# A nanobody against a Flavobacteriaceae peptidylprolyl isomerase

Target sequence: MKKLFTIIVLFIGVTTYSQDPLLQNSNAKVEMEAKELTNQYTAKLSLTGEQQLLFEQKVAEFLISRNKIEAKYSGKEKLNKLYKLQKEETAEMNDILTRPQLEVYKRVKLKFQPLDEVKTE

Starting nanobody: QVQLQESGGGLVQPGGSLRLSCAASGDISSLKYMGWYRQSPGKQRELVATIFRGGSTIHVYSVKGRFTISRENAKNAWYLQMNSLKPEDTGVYYCHAFSGDYGGSWGQGTQVTVSS

Co-folded model of the target and the binder:
């Protein structure tokens, strides 16, 4: 923590602008949610450092897609698209995770990333 | 265990292009994913782009639209096309491959310097 904090301070002249566009060009809520979810999954899945980087990036991409679906669709159509998105996310996590990690992922996903309630609009 | 060797780095002006190549010592068609990371002095290694066995890709936002990862399974190689390079793209670029077991394989790195 202290070493990482020191590195960030040295970065001020270099990093706040060009090195992590997820921090610059993404919704701050999506970035925080993706990091929080990745931390929760890291504990359950024992993710390696490289797995965490890929996992967090993938989660952020799916949260952006979820937000677009929720903004554009409603009712049953929204639910169907969210369900399809979840299936796609799971298939892509299969590429990142080992088989034992994927089995735990599928089990805990219902708790960490539940489908939203269908809304009328 | 697959051994990896990067090539294609160098010094380039802002706005220029480079193409990095990663040559693997064995068959890459069974790897779960392969990709590119970069590290600037005093910073942690960061993801740049990844291509998965099924062909889908991830590019981090700072490089989207400028960098493109691709692969050629028949040549046991993958590439990073880097266009519209900026000084902040400067760093050592490493290729990485993961087979789904422990850790992964890393190349030794190639220096990319973007300077006016």
């Amino acid at each position: 923590m202290k070493k990482l904090f020191t590195i960030i301070v040295l970065f001020i002249g270099v990093t706040t602008y060009s090195q992590d566009p997820l921090l610059q060009n993404s919704n701050a809520k999506v970035e925080m949610e993706a990091k929080e979810l990745t931390n929760q999954y890291t504990a359950k899945l024992s993710l390696t450092g490289e797995q965490q980087l890929l996992f967090e990036q993938k989660v952020a991409e799916f949260l952006i897609s979820r937000n677009k679906i929720e903004a554009k669709y409603s009712g049953k159509e929204k639910l169907n698209k969210l369900y399809k998105l979840q299936k796609e996310e799971t298939a892509e996590m299969n590429d990142i995770l080992t088989r034992p990690q994927l089995e735990v992922y599928k089990r805990v996903k219902l708790k960490f990333q539940p489908l939203d309630e269908v809304k009328t609009e | 265990q697959v051994q990896l060797q990067e090539s294609g780095g160098g010094l380039v002006q802002p706005g220029g292009s480079l193409r990095l190549s990663c040559a693997a010592s064995g068959d890459i068609s069974s790897l779960k994913y392969m990709g590119w990371y970069r590290q600037s002095p005093g910073k942690q290694r960061e993801l740049v782009a990844t291509i998965f066995r099924g062909g889908s890709t991830i590019h981090v936002y700072s490089v989207k639209g400028r960098f493109t990862i691709s692969r050629e399974n028949a040549k046991n190689a993958w590439y990073l096309q880097m266009n519209s390079l900026k000084p902040e793209d400067t760093g050592v670029y490493y290729c990485h491959a993961f087979s789904g077991d422990y850790g992964g394989s890393w190349g030794q790195g190639t220096q990319v310097t973007v300077s006016s």

The site on this peptidylprolyl isomerase was mostly helical, with one stretch running from Glu50 to Lys58 and another from Ala91 to Ile96, followed by a loop at Leu97 and Thr98. The nanobody met it with its three binding loops (CDR1, CDR2 and CDR3) and some framework residues. Nanobody numbering is sequential along the chain, and all edits were to the nanobody. Every structure and change in binding described here was computed, not measured.

## The CDR3 base and the CDR1 lysine

The first trial was Gly104Pro, at a CDR3 residue with no steady target contact. The variant was predicted to bind worse than the start and had no reliable pose. Contacts do not explain this, though proline may have restricted a backbone that needed glycine's freedom.

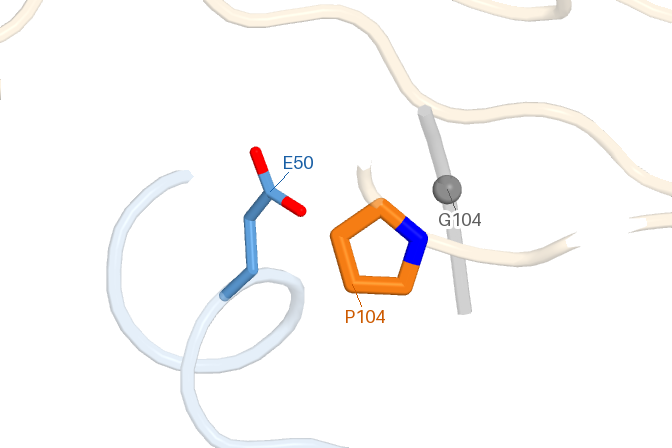
Gly104Pro near target Glu50, with the old side chain gray, the new one orange and target residues blue, as in all close-ups. Only one of the repeated predictions is pictured each time, with dashes for its possible hydrogen bonds; some don't hold up in repeat predictions, and the text doesn't count them.

Lys32Leu and Phe52Leu came next, together. In CDR1, Lys32 had hydrogen-bonded to the backbone of target Asn94 and Leu97, while in CDR2, Phe52 had packed against target Lys58, Asp95 and Ile96. The pair was expected to reduce affinity, and its placement was uncertain. Leucine's side chain cannot form lysine's hydrogen bonds, but either edit could have been responsible.

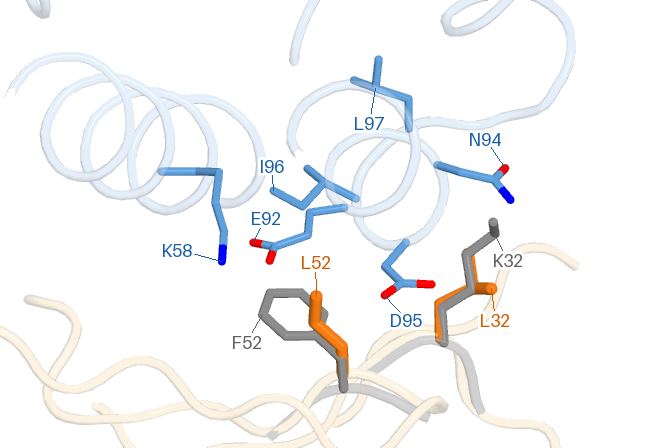
Lys32Leu and Phe52Leu laid onto the earlier pose, near target Lys58 and Asn94 to Leu97.

Lys32Tyr changed only the lysine that bonded to the target backbone. This too was predicted to bind worse, with no dependable pose. A flexible, positively charged side chain probably suits backbone carbonyls at a helix end better than a rigid ring does.

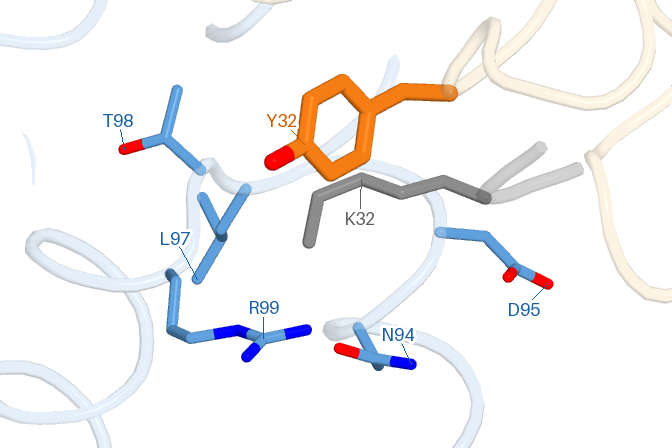
Lys32Tyr beside target Asn94, Asp95 and Leu97.

## CDR2 and CDR3 around target Ile96

Phe52Met replaced the ring lying against target Lys58, Asp95 and Ile96, while Ser56Met replaced a CDR2 residue that only grazed target Asp95. Predicted binding was worse, and no clear pose emerged. Two flexible side chains may have fitted poorly, but their effects could not be separated.

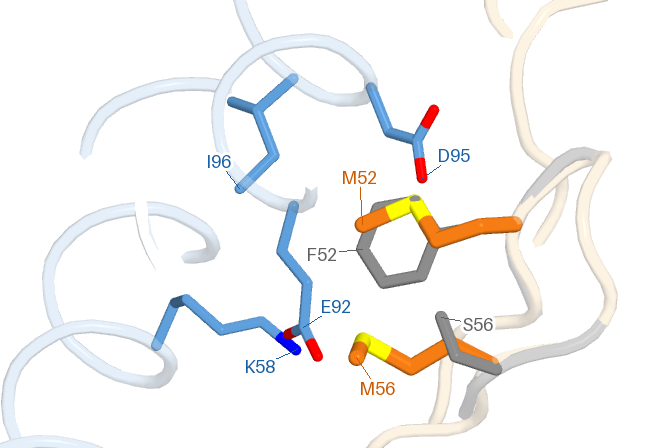
Phe52Met and Ser56Met laid onto the earlier pose, near target Lys58, Glu92, Asp95 and Ile96.

Phe52Leu was then paired with Phe98Trp in CDR3. Phe52 had the same contacts as before, whereas Phe98 had only brushed target Gln51 and Ile96. This variant was predicted to bind far better and became the best design so far.

The pose shifted. Leu52 packed against target Asp95 and Ile96, and Trp98 against target Ile96, Leu97 and Thr98. In CDR2, Arg53 gained a salt bridge and Gly54 a backbone hydrogen bond, both to target Asp95, while Ser56 hydrogen-bonded to target Glu92. Nanobody His96 lost its packing against target Glu50. Plausibly the larger ring filled space by the target's loop while the smaller leucine let CDR2 settle closer, although neither edit was tested alone.

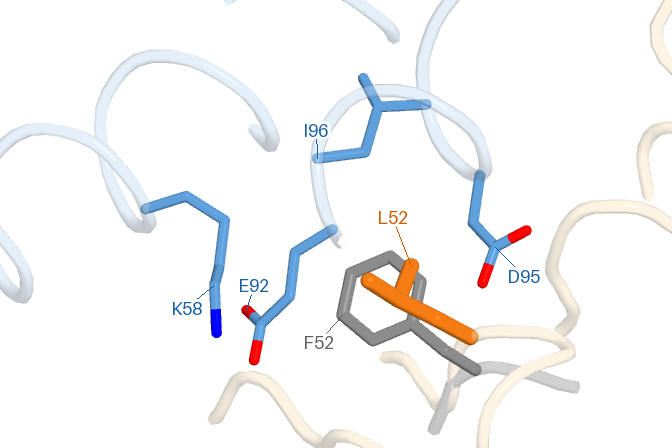
Phe52Leu near target Lys58, Glu92, Asp95 and Ile96.

On this new background, Trp98Leu replaced the ring that covered target Ile96, Leu97 and Thr98. It was expected to reduce affinity greatly, and the nanobody could not be placed with confidence. Hydrophobicity alone seemed insufficient without tryptophan's broad surface.

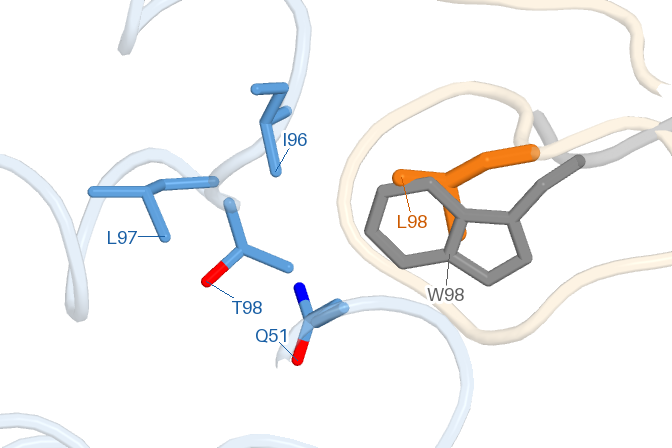
Trp98Leu beside target Gln51, Ile96, Leu97 and Thr98.

Leu52Val shortened the side chain resting on target Asp95 and Ile96. The result was predicted to bind far worse and lacked a trustworthy pose. Valine branches close to the backbone and probably could not reach the same surface.

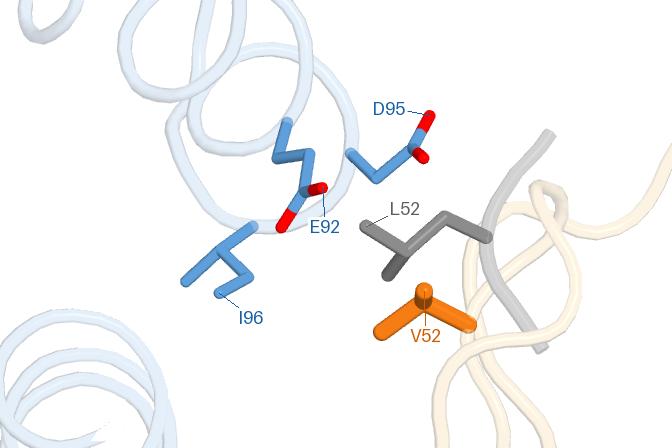
Leu52Val near target Glu92, Asp95 and Ile96.

The next trial combined Ile58Lys and Trp98His. In CDR2, Ile58 had packed against target Leu54, Gln57 and Lys58, and Trp98 against target Ile96 to Thr98. A large drop in affinity was predicted, with the pose unresolved. The new lysine could have repelled target Lys58, and histidine offers a smaller, more polar ring, so both were suspects.

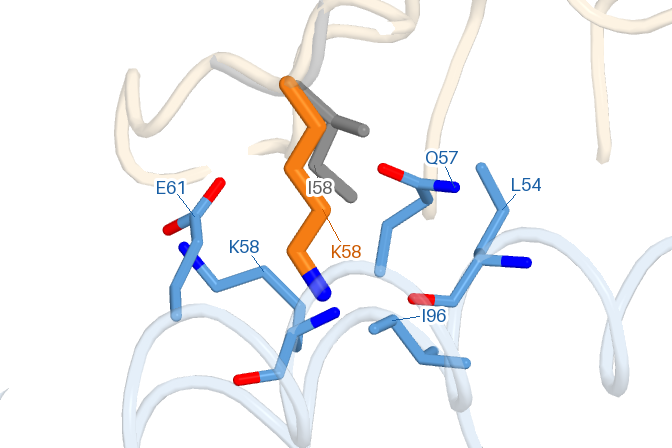
Ile58Lys laid onto the earlier pose, near target Leu54, Gln57 and Lys58.

## The CDR2 turn and its CDR3 partners

Gly54Arg added a side chain to a CDR2 residue whose only contact had been a backbone hydrogen bond to target Asp95. The edit was expected to enhance affinity and was carried into the best design so far.

Arg54 kept that bond, packed against target Ala91, Glu92 and Asp95, and formed a salt bridge with Glu92. Elsewhere, nanobody Tyr33 and Tyr37 gained hydrogen bonds to target Glu50, while framework Trp106 lost its packing there. Arginine likely suited this acidic patch because its long stem could lie along the helix while its charged tip met a carboxylate.

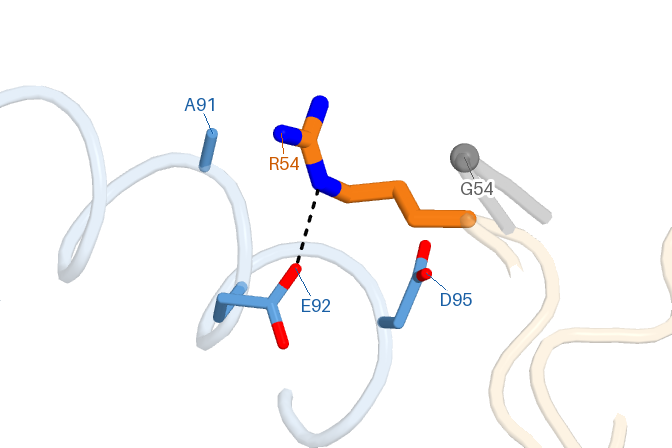
Gly54Arg beside target Ala91, Glu92 and Asp95.

Trp98Ile put a branched aliphatic residue in place of the ring against target Ile96, Leu97 and Thr98. It was predicted to bind far worse. The pose shifted, and Ile98 packed against target Glu50 instead. Nanobody Arg53 lost a backbone hydrogen bond to target Asp95, and Arg54 lost contact with target Ala91, suggesting that tryptophan also helped hold CDR2 in position.

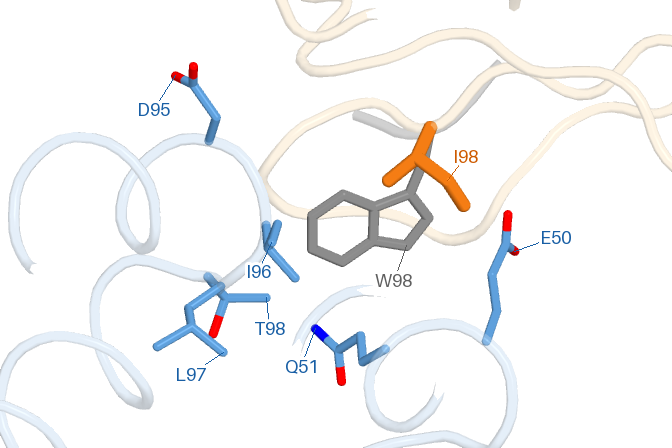
Trp98Ile among target Glu50, Ile96, Leu97 and Thr98.

Arg53Lys and Trp98Arg were tried together. Arg53 had made a backbone hydrogen bond to target Asp95, and Trp98 had covered target Ile96 to Thr98. The pair was expected to reduce affinity sharply. Lys53 kept the bond, but Arg98 merely skimmed target Glu50. Packing was also lost between nanobody Tyr37 and target Glu50, and between nanobody Arg54 and target Glu92. Given the other substitutions at position 98, losing tryptophan was the likelier cause.

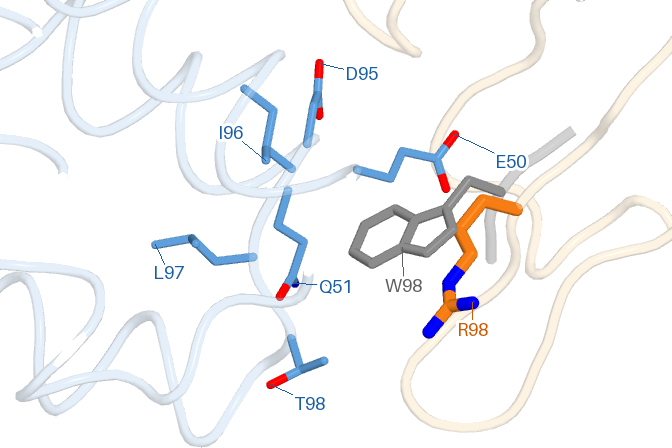
Trp98Arg among target Glu50, Ile96, Leu97 and Thr98.

Leu52Phe restored the original ring where leucine had touched target Asp95 and Ile96, and Ser56Ala removed the hydroxyl bonded to target Glu92. Binding was predicted to be far worse, with no reliable pose. Crowding at position 52, the missing hydrogen bond, or both could account for this.

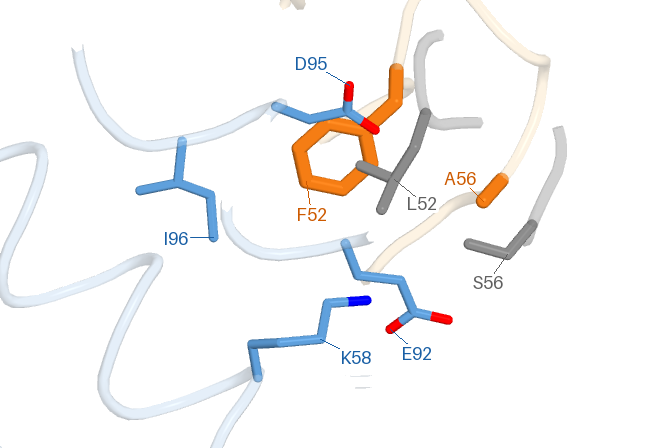
Leu52Phe and Ser56Ala near target Lys58, Glu92, Asp95 and Ile96.

Ser56Lys and Asp101Trp changed two polar contacts: the serine's hydrogen bond to target Glu92, and a salt bridge from Asp101 in CDR3 to target Arg99. This variant was predicted to bind far worse, and its placement was doubtful. Lysine might seem a natural partner for glutamate, but it may have been too long here. The tryptophan could also have been responsible.

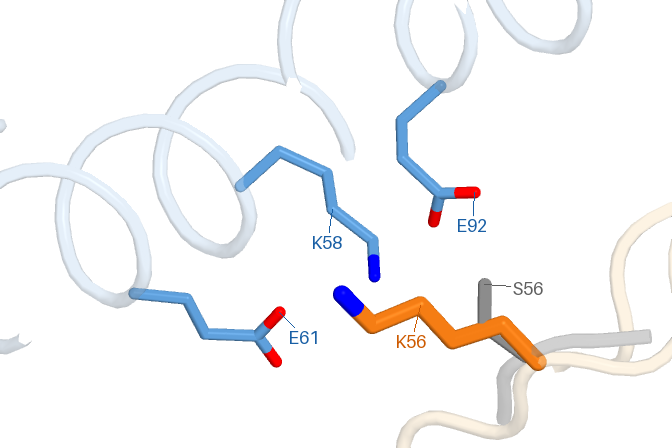
Ser56Lys laid onto the earlier pose, near target Lys58, Glu61 and Glu92.

## CDR1 and the flanks of the site

Lys32His replaced the lysine that bonded to the backbone of target Asn94 and Leu97 and now also packed against target Asp95. It was expected to reduce affinity. His32 kept the packing but neither hydrogen bond. Nanobody Arg53 traded its backbone bond to target Asp95 for packing, Arg54 stopped packing against target Glu92, and Trp98 lost target Ile96. Like tyrosine, histidine probably could not present a charged donor where lysine did.

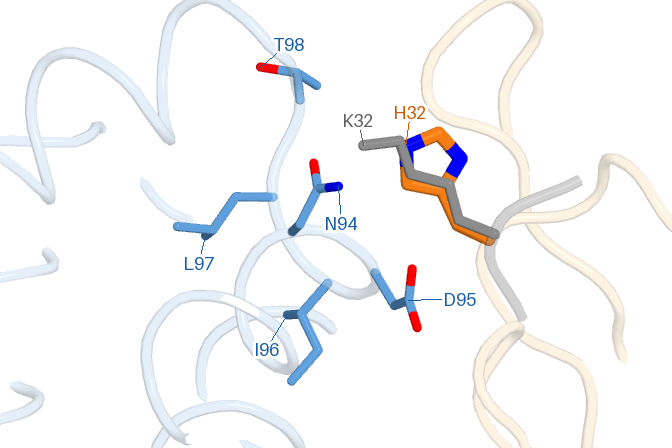
Lys32His beside target Asn94, Asp95 and Leu97.

Arg54Tyr changed the residue that lay along target Ala91, Glu92 and Asp95, with a salt bridge to Glu92 and a backbone bond to Asp95. The prediction was far worse binding, without a convincing pose. Since glycine had been tolerated here, lost charge was probably only part of the reason, and the rigid ring may have fitted badly.

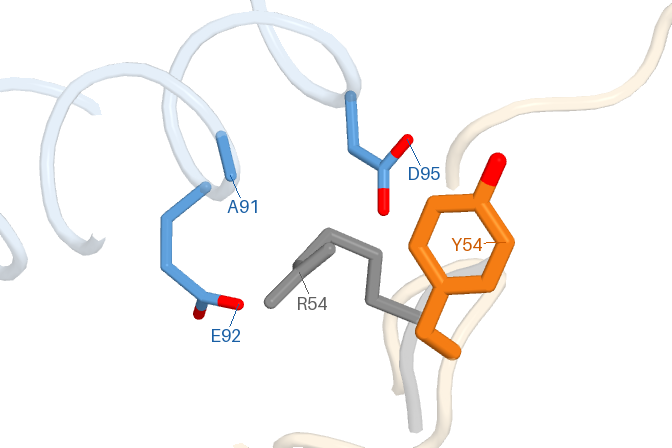
Arg54Tyr laid onto the earlier pose, near target Ala91, Glu92 and Asp95.

Tyr33Asn was combined with Asp101Arg. In CDR1, Tyr33 had hydrogen-bonded to target Glu50 and packed against it and target Leu54, while Asp101 had formed the salt bridge with target Arg99. The pair was predicted to bind better, and both edits entered the best design so far.

Asn33 hydrogen-bonded to the backbone of target Asp95, whereas Arg101 made no lasting contact. Nanobody Trp106 regained packing against target Glu50, but Tyr37 and His96 lost hydrogen bonds to it, and Leu52 lost target Ile96. The new backbone bond may have outweighed these losses, though the contacts do not fully explain the gain and neither edit was isolated.

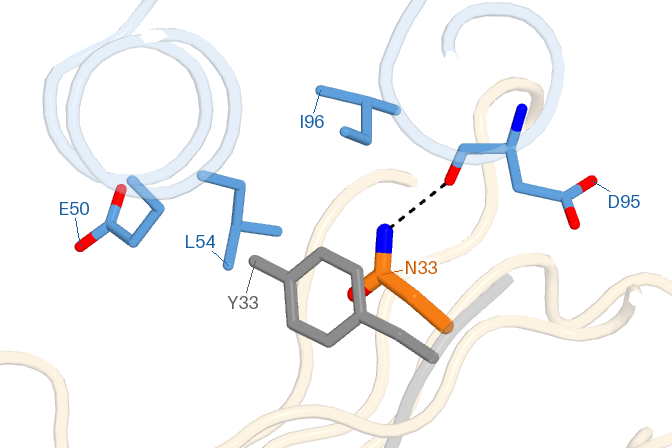
Tyr33Asn among target Glu50, Leu54, Asp95 and Ile96.

Asn33Thr replaced the residue bonded to the backbone of target Asp95, and Ile58Leu reshaped the one packed against target Leu54, Gln57 and Lys58. Together they were expected to reduce affinity greatly. Thr33 only lightly touched target Glu50, Leu54 and Asp95, and Leu58 kept target Leu54 and Gln57 but lost Lys58. Nanobody His96 regained its bond to target Glu50, while framework Leu47 and Trp106 lost their packing. Threonine may have been too short and leucine the wrong shape, but their shares were unknown.

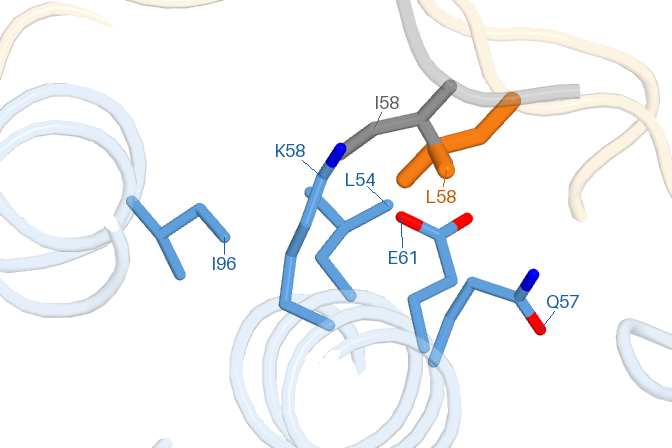
Ile58Leu near target Leu54, Gln57 and Lys58.

## What this target wants

The best design overall carried Tyr33Asn, Phe52Leu, Gly54Arg, Phe98Trp and Asp101Arg. It was predicted to bind far better than the start, with a confidently modelled interface.

Final nanobody: QVQLQESGGGLVQPGGSLRLSCAASGDISSLKNMGWYRQSPGKQRELVATILRRGSTIHVYSVKGRFTISRENAKNAWYLQMNSLKPEDTGVYYCHAWSGRYGGSWGQGTQVTVSS

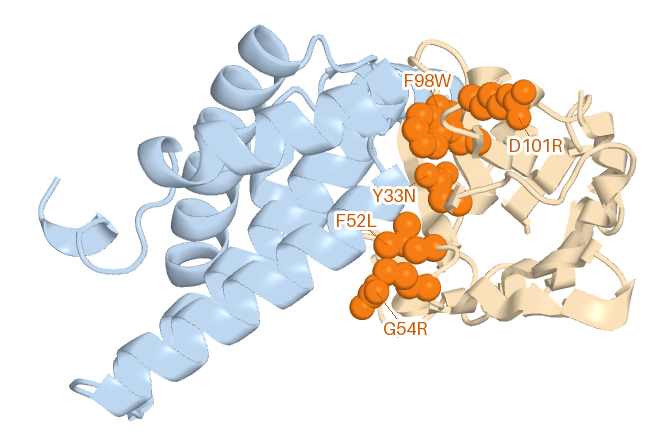
The final complex, with the target pale blue, the nanobody pale orange and the side chains that differ from the start as orange spheres.

The predictions favored a nanobody built around the helix end at target Asp95. Lys32 and Asn33 supplied side-chain donors to the exposed target backbone there, while Arg53, Arg54 and the small hydroxyl of Ser56 met acidic target Asp95 and Glu92. Position 98 needed tryptophan's broad ring against target Gln51 and Ile96 to Thr98, and alongside it position 52 did best as leucine. Nanobody Leu47, Thr50 and Ile58 covered target Leu54, with Tyr37 and Trp106 against target Glu50.

The predictions argued against replacing Lys32 or Trp98, shortening Leu52 to valine, or putting tyrosine at 54 or proline at 104. Support for Asn33, Ser56 and Ile58 came only from combined edits, and the contribution of Arg101 remained unclear.